# Side-chain chemistry of a nanobody against a plant PHD-type protein

The site on this PHD-type domain-containing protein from Pentapetalae posed a mixed chemical problem. Its strands and loops set aromatic rings beside acidic, basic and small polar side chains, so a binder had to cover nonpolar surface while accommodating groups that would otherwise be in water. All structures and binding effects described here were predicted by computation, and none is an experimental finding.

Target sequence: MAKAKAPRRTLDSYTVKPINKTVKPGDCVLMRPSDPSKPSYVAKIERIESDGRGPNVRVRVRWYYRPEESIGGRRQFHGSKEVFLSDHYDTQSADTIEGKCMVHSFKNYTKLDAVGNDDFFCRFEYNSSTGAFNPDRVAVYCKCEMPYNPDDLMVQCEGCSDWFHPACIEMSAEEAKRLDHFFCENCSSEGQKKLQNSHNTRQSDAKAETKRRRR

Starting nanobody (VHH): EVQLVESGGGLVQPGRSLTLSCAASYFTIIRRTMGWYRQAPGKQRELVAAISGYLTDYADSVKGRFTISRDNAKNSIYLQMNSLRPEDTALYYCALFRDGLSDPDVDSVAYWGQGTQVTVSS

This is the structural model for those sequences.
Amino acid sequence: MAKAKAPRRTLDSYTVKPINKTVKPGDCVLMRPSDPSKPSYVAKIERIESDGRGPNVRVRVRWYYRPEESIGGRRQFHGSKEVFLSDHYDTQSADTIEGKCMVHSFKNYTKLDAVGNDDFFCRFEYNSSTGAFNPDRVAVYCKCEMPYNPDDLMVQCEGCSDWFHPACIEMSAEEAKRLDHFFCENCSSEGQKKLQNSHNTRQSDAKAETKRRRR
Amino acid sequence: EVQLVESGGGLVQPGRSLTLSCAASYFTIIRRTMGWYRQAPGKQRELVAAISGYLTDYADSVKGRFTISRDNAKNSIYLQMNSLRPEDTALYYCALFRDGLSDPDVDSVAYWGQGTQVTVSS
């Protein structure tokens, strides 16, 4: 005998009992992957629905994709904590939620004092039907002309203000950290000199932090 | 543009097996809900099998005989059809659903393949 479906209603929040965490629309969450050897999925909760029986609580989510999950795969400029906000909406059981996380704007992520295991950042929207990104271009740096990876150590040229990967200019990370002044190959012949006793380096805290601050 | 291409259809005798394949292009099938529909002459298109991240679902008429599977590395889904019967004769379509817990009717499908013909007769 077929059972009539119970009406579904929207919840303002739901406590996921195994993890004792309360989630609500707008929260970002980690969700159990279908392949247990893979990292947790990252999602934004759009709404929470129930049929009134508890065990059938479902979440409507908007998926974040890890770079490996996109058509183009992970590129070298993608940060280890980078995720893309997709146009892929889905409905999943609430009991697949493993925890809460934070997906920061790129600007805010680069300002974090410390990057935790549950911190991510997003600078691209991803069209899951075409593989396209928005924005479709971003600023590039160094002679390799790559977008900024917040995991990379970079040094700033005092002549042109561009940023350079030490490896792309045949410099060790240790040499880059010790520099008082840096002028790239194109700017070194002009003899442009700053009388400051500091230079800019930057690197996100996705790994042990090694950035140097401008004074 | 999303593209779904079915293959593996053909003419077979009752009791035999076929494997249908659906290769997806211009999107990844990871975490997608996809399925197989069929349409016999003069009948409405009906769901045969669906697969989501964790669950599969089958029409009652094919349970125990048909198995849907996915291979994320090949960006493809499959339908293994065993113990084929003349009433399984239909045009089989690969489908990408709009979201994960859609009603299985045809309005829940965002994209269709072109279809592959399966004919079961002696």

Residues are numbered sequentially along each chain, without an antibody numbering scheme. All three binding loops, CDR1, CDR2 and CDR3, touched the target in the starting model. Each candidate was made from the best design so far and compared with it.

## CDR1 and the aromatic patch

The first candidate combined Thr28Asn and Arg31Asn. Binder Thr28 had only grazed the target, while Arg31 had rested against target Tyr41, Trp63 and Tyr65, hydrogen-bonded to the Tyr64 backbone and formed a salt bridge with Glu69. The variant was predicted to bind far less strongly than the starting design and was dropped. It had no reliable pose. Asparagine lacks arginine's reach and charge, a plausible cause, although the edits were not separated.

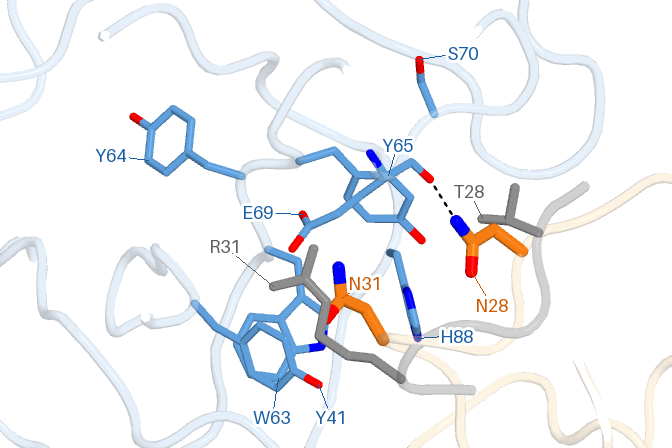
Arg31Asn and Thr28Asn near target Tyr41, Trp63, Tyr65 and Glu69, with old side chains gray, new ones orange and target residues blue. These views use one predicted model apiece and draw its polar contacts as dashes; some don't hold up in repeat predictions, and the text doesn't count them.

## CDR3 and CDR2 along the target's strands

Gly100Arg replaced a binder glycine whose backbone had hydrogen-bonded to target Asp90. The computed binding call was a large loss, and the edit was discarded. No dependable complex emerged. A long side chain may not have fitted where the backbone approached so closely, and target Arg60 may have repelled its charge.

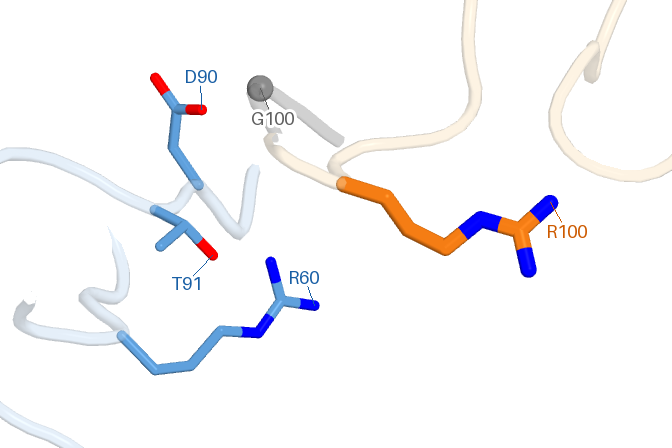
Gly100Arg laid onto the earlier design's pose, beside target Arg60, Asp90 and Thr91.

Tyr54Arg came with Leu101Tyr. Binder Tyr54 had lain against target Ser34, Gln92 and Thr96, and Leu101 against target Arg58 and Thr91. Adding the pair was expected to make binding weaker, so the starting design stayed. The new contacts were uncertain. Arginine may have been unwelcome near target Arg32, or the ring at position 101 may have fitted poorly.

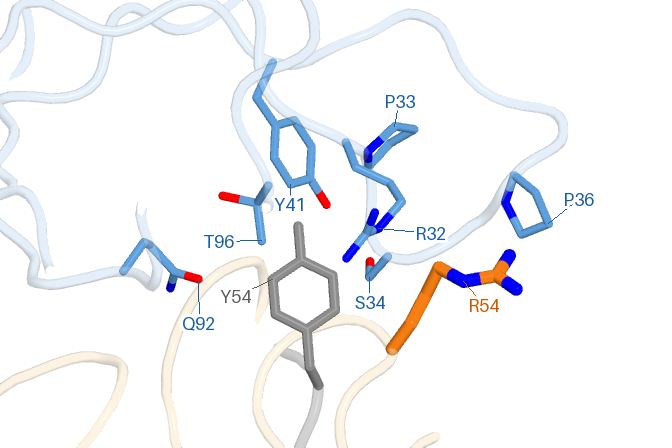
Tyr54Arg near target Arg32, Ser34, Gln92 and Thr96.

Leu101His changed only the leucine that had touched target Arg58 and Thr91. Under this edit the modelled interface became weaker, and leucine was retained. The binder could not be placed with confidence, but a flat, polar ring was probably a poor substitute for an aliphatic side chain against the hydrocarbon parts of those residues.

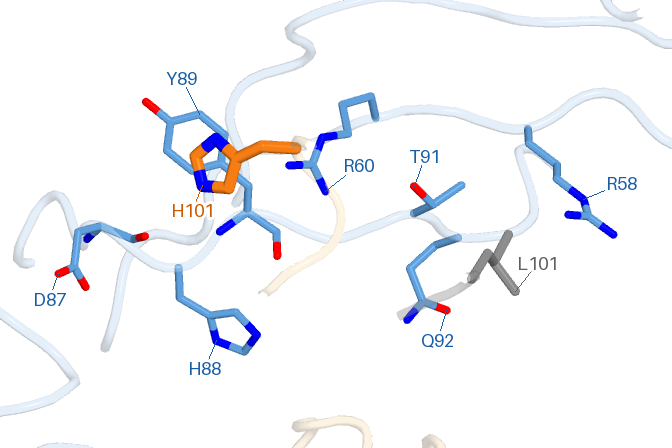
Leu101His laid onto the earlier design's pose, near target Arg58, Arg60, Thr91 and Gln92.

Gly53Phe was paired with Leu101Ile. Binder Gly53 had barely reached target Ser34, and Leu101 still sat against target Arg58 and Thr91. This variant gave a predicted affinity gain and became the best design so far. Phe53 nestled among target Met31, Tyr41, Trp63, Gln92 and Thr96, and its backbone hydrogen-bonded to that of Ser34. Binder Ile101 held no steady contact, and Tyr54 lost its packing against target Ser34 and Gln92. Filling the partly aromatic hollow beside position 53 was the likeliest benefit, though neither edit was tested alone.

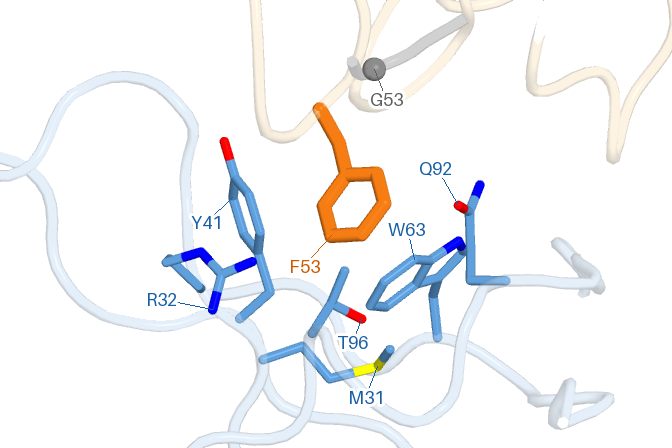
Gly53Phe among target Met31, Tyr41, Trp63, Gln92 and Thr96.

## The serine-bearing loops and the Asp90 strand

Phe27Leu altered a binder residue that had made no lasting contact with the target. The variant was predicted to bind about as strongly as the best design so far and was not adopted. Leu27 touched target Ser128 and Ser129, while binder Thr28 gained packing against target Ile71 and a backbone hydrogen bond with Ser128. These added contacts did not translate into a better result.

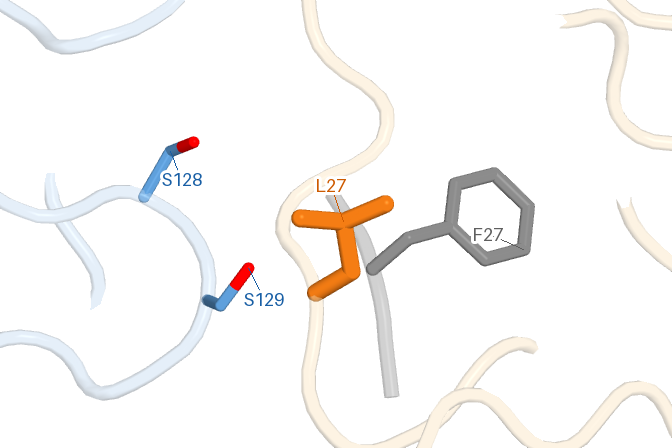
Phe27Leu beside target Ser128 and Ser129.

Tyr54Ser was combined with Gly100Arg. At this stage binder Tyr54 leaned on target Thr96, and Gly100 lightly brushed target Arg58, Asp90 and Thr91. The predicted binding call was a large loss, and both edits were rejected. No trustworthy pose was obtained. Gly100Arg had already done similar harm alone, so it could have accounted for the result, leaving the serine's effect unknown.

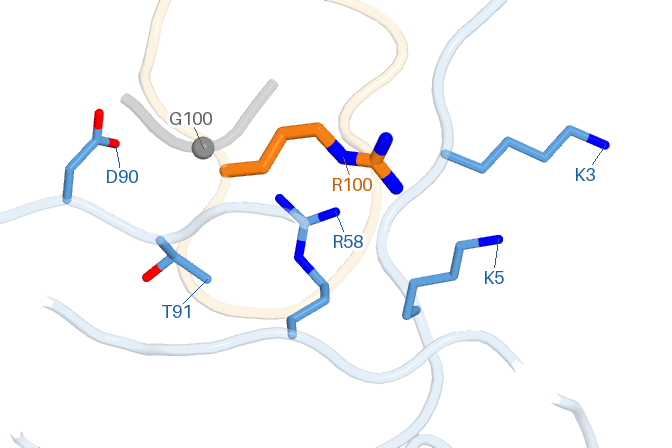
Gly100Arg laid onto the earlier design's pose, near target Arg58, Asp90 and Thr91.

## The Glu69 and His88 face, and the CDR3 flank

Ile30Thr and Arg32Glu changed binder residues that had packed against target Tyr65 and Glu69, and against His88, respectively. Adding them was expected to make binding much weaker, and neither was kept. With the pose unresolved, the explanation was tentative: threonine offered less nonpolar surface, and glutamate reversed a charge on a loop facing acidic target Glu69.

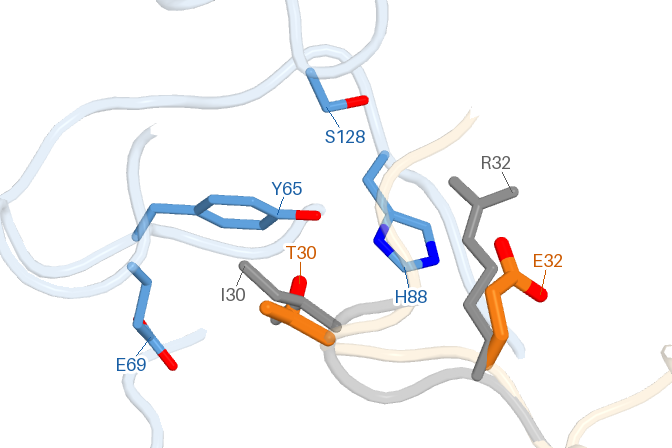
Ile30Thr and Arg32Glu laid onto the earlier design's pose, with target Tyr65, Glu69, His88 and Ser128.

Arg31Tyr and Arg32Thr removed neighbouring binder arginines. The first had engaged target Tyr41, Trp63, Glu69 and the Tyr64 backbone, and the second target His88. Under these edits the modelled interface became weaker, so the arginines stayed. Tyr31 preserved the aromatic packing and the bond to the backbone, but offered Glu69 a hydrogen bond in place of a salt bridge. Thr32 scarcely reached His88. The lost charge pairing and packing probably outweighed contacts gained in CDR2 and CDR3.

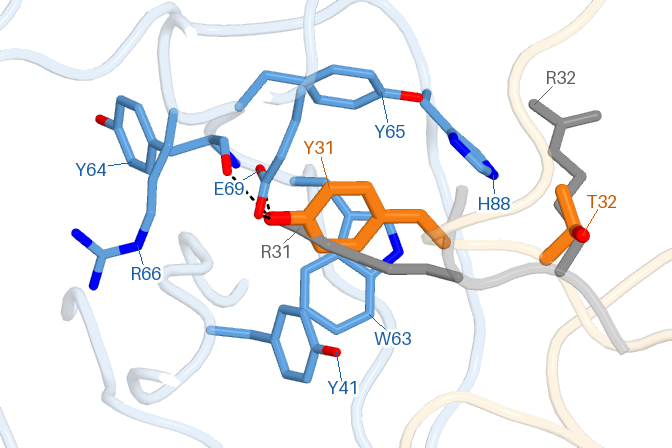
Arg31Tyr and Arg32Thr near target Tyr41, Trp63, Glu69 and His88.

Asp105Trp replaced a CDR3 residue with no stable target contact. This variant gave a predicted affinity loss and was set aside. The tryptophan found no steady partner either, while binder Arg32 gained a hydrogen bond to target Ser128 and binder Asp99 was no longer close to the like charge of target Asp90. The contacts did not explain the loss.

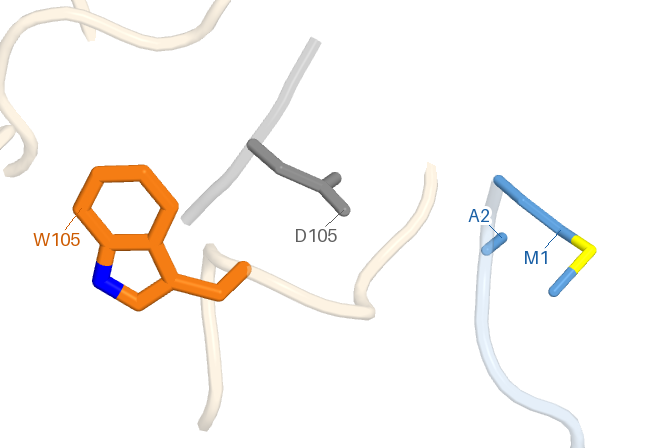
Asp105Trp with target Met1 and Ala2.

Arg31Trp changed only the binder arginine that lay on target Tyr41 and Trp63 and bonded to Glu69 and the Tyr64 backbone. The variant was predicted to bind far less strongly than the best design so far and was dropped. It yielded no convincing pose. Aromatic bulk apparently could not replace a flexible side chain that both lay along rings and delivered a positive charge to Glu69.

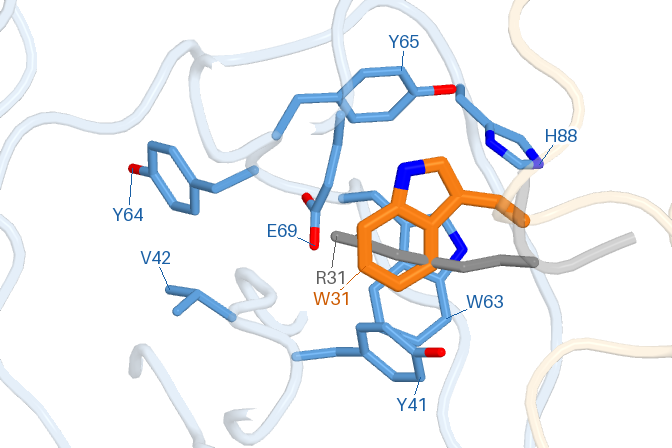
Arg31Trp near target Tyr41, Trp63, Tyr64 and Glu69.

Thr28Gln lengthened a binder residue that had rested on target Ser128. The computed binding call was a gain, and the edit was carried forward. Gln28 packed against target Ile71, Tyr126 and Ser128 and hydrogen-bonded to Tyr126 and the Glu69 backbone. Its extra length probably brought the amide to partners beyond threonine's reach.

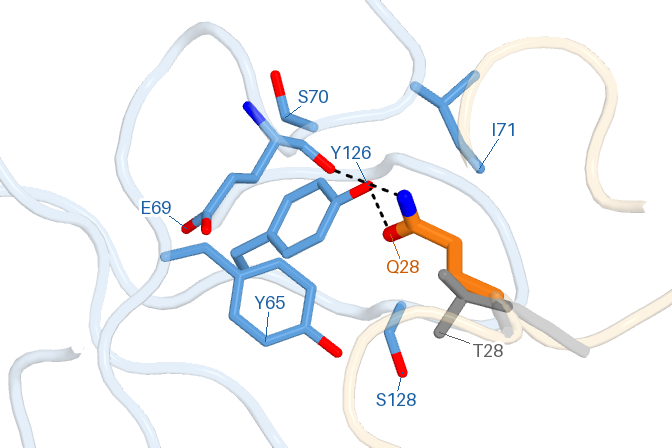
Thr28Gln among target Glu69, Ile71, Tyr126 and Ser128.

## The Ser34 loop and the adjoining hollow

Arg32Leu came with Phe53Ala. Binder Arg32 had touched target His88, while Phe53 had contacted target Tyr41, Trp63, Gln92 and Thr96 and bonded to the Ser34 backbone. Adding these edits was expected to make binding much weaker, and they were discarded. The binder's placement was uncertain. Alanine presumably left the hollow empty, but removing the arginine may also have mattered.

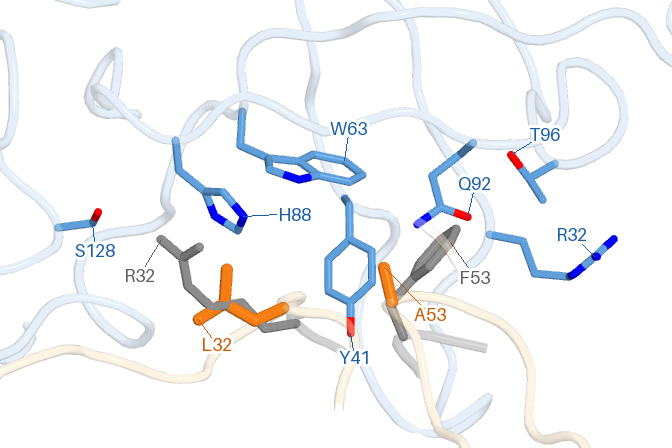
Phe53Ala and Arg32Leu near target Tyr41, Trp63, His88 and Gln92.

Phe27Leu returned alongside Tyr54Asp. Binder Phe27 had skimmed target Ser128 and Ser129, and Tyr54 had lain against target Ser34 and Thr96. Under this pair the modelled interface became stronger, and both edits were kept. Leu27 settled against Ser128 and Ser129, and Asp54 hydrogen-bonded to the side chain and backbone of target Ser34. Binder Phe53 lost its own bond to Ser34, binder Arg32 gained one to target Ser128, and Gly100 shifted its backbone bonding to target Thr91. The earlier neutral result for Phe27Leu pointed to Asp54 as the likelier contributor, although the background had since changed.

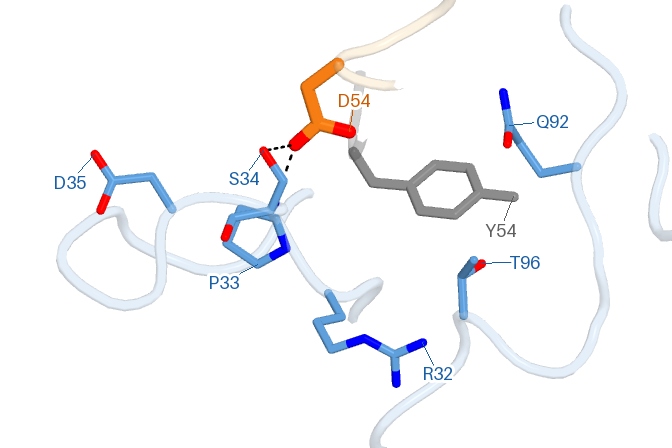
Tyr54Asp beside target Arg32, Ser34 and Thr96.

Arg31Tyr and Asp54Gly replaced the binder's salt-bridge partner for target Glu69 and its hydrogen-bond partner for target Ser34. This variant gave a large predicted affinity loss and was rejected. Tyr31 still lay on the aromatic patch and hydrogen-bonded to Glu69, but Gly54 hardly touched Ser34, and binder Leu27 and Arg32 lost their contacts with the target's Ser128 loop. Weaker polar anchoring at both edited sites was a likely cause.

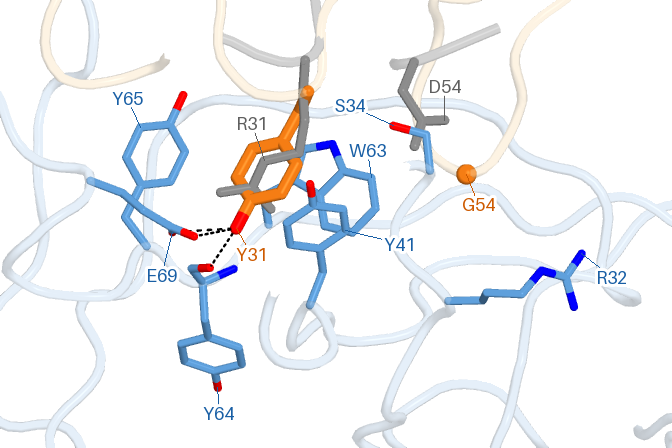
Arg31Tyr and Asp54Gly with target Ser34, Tyr41, Trp63 and Glu69.

Phe53Met was paired with Pro104Tyr. Binder Phe53 had packed against target Tyr41, Trp63 and Gln92, while Pro104 had no persistent contact. The variant was predicted to bind more strongly than the best design so far and took its place. Met53 kept those partners, added target Thr96 and restored the backbone bond with Ser34. Tyr104 made no steady contact.

Elsewhere, binder Asp54 traded some contact with Ser34 for a salt bridge to target Arg32, and binder Asp99 paired with target Arg60. Binder Arg32 gained a hydrogen bond to target His88, while Leu27 left target Ser128. Flexible methionine may have let the loops settle better, but replacing proline could also have reshaped CDR3.

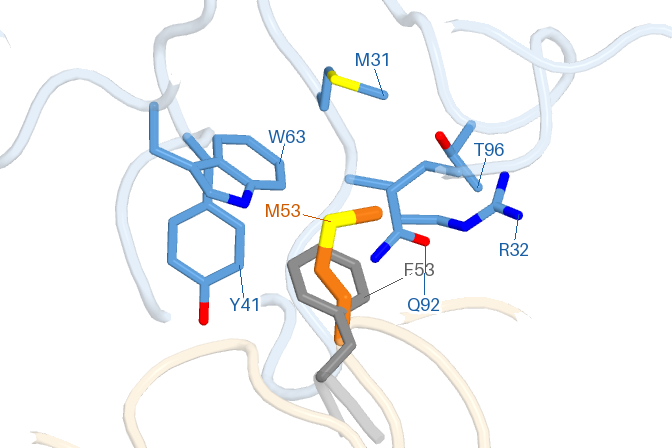
Phe53Met among target Tyr41, Trp63, Gln92 and Thr96.

## The polar surface around His88 and Arg60

Arg32Asn was combined with Asp99Thr. Binder Arg32 had hydrogen-bonded to target His88 and Ser128. Binder Asp99 had formed a salt bridge with target Arg60 and hydrogen bonds with Thr91, despite lying near Asp90. The predicted binding call was a large loss, and neither edit was kept. No reliable arrangement was found. Asparagine was probably too short to span the arginine's partners, and threonine could not supply the salt bridge, though their separate costs were unknown.

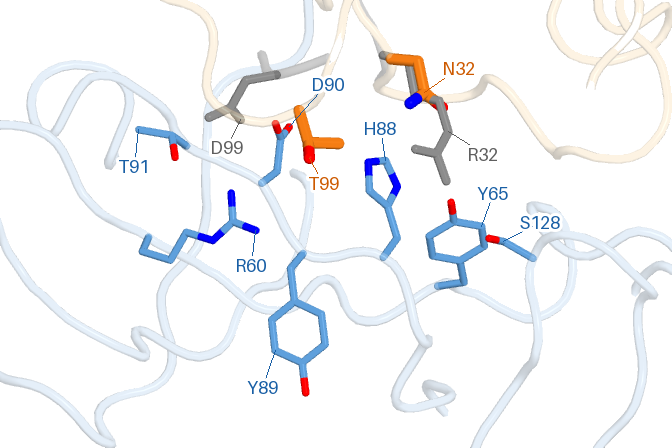
Asp99Thr and Arg32Asn laid onto the earlier design's pose, near target Arg60, His88, Thr91 and Ser128.

## The whole interface

The best design overall carried Phe27Leu, Thr28Gln, Gly53Met, Tyr54Asp, Leu101Ile and Pro104Tyr. Its predicted binding was far better than that of the start, and its interface was modelled with confidence.

Final sequence: EVQLVESGGGLVQPGRSLTLSCAASYLQIIRRTMGWYRQAPGKQRELVAAISMDLTDYADSVKGRFTISRDNAKNSIYLQMNSLRPEDTALYYCALFRDGISDYDVDSVAYWGQGTQVTVSS

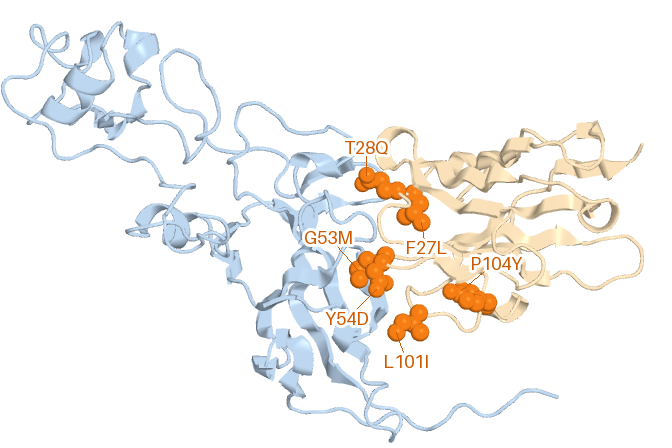
The whole final complex, with the target pale blue, the binder pale orange and side chains that differ from the start as orange spheres.

In CDR1, the predictions favored arginine at position 31, lying across the target's aromatic patch and pairing with Glu69. Around it they favored a long hydrogen-bonding glutamine at 28 and, on evidence from paired edits only, nonpolar isoleucine at 30 and arginine at 32 against target His88.

In CDR2, also judged from paired edits, they favored a sizeable hydrophobic residue at 53, methionine or phenylalanine, and aspartate at 54 near target Arg32 and Ser34. In CDR3, the favored design kept aspartate at 99 facing target Arg60, glycine at 100 beside target Asp90, and an aliphatic residue at 101, where isoleucine finally lay against target Arg58, Thr91 and Gln92.

The predictions disfavored candidates that removed the CDR1 arginines or Asp99, shrank position 53 to alanine or 54 to glycine, put arginine at 54 or 100, placed a polar ring at 101, or introduced tryptophan at 105.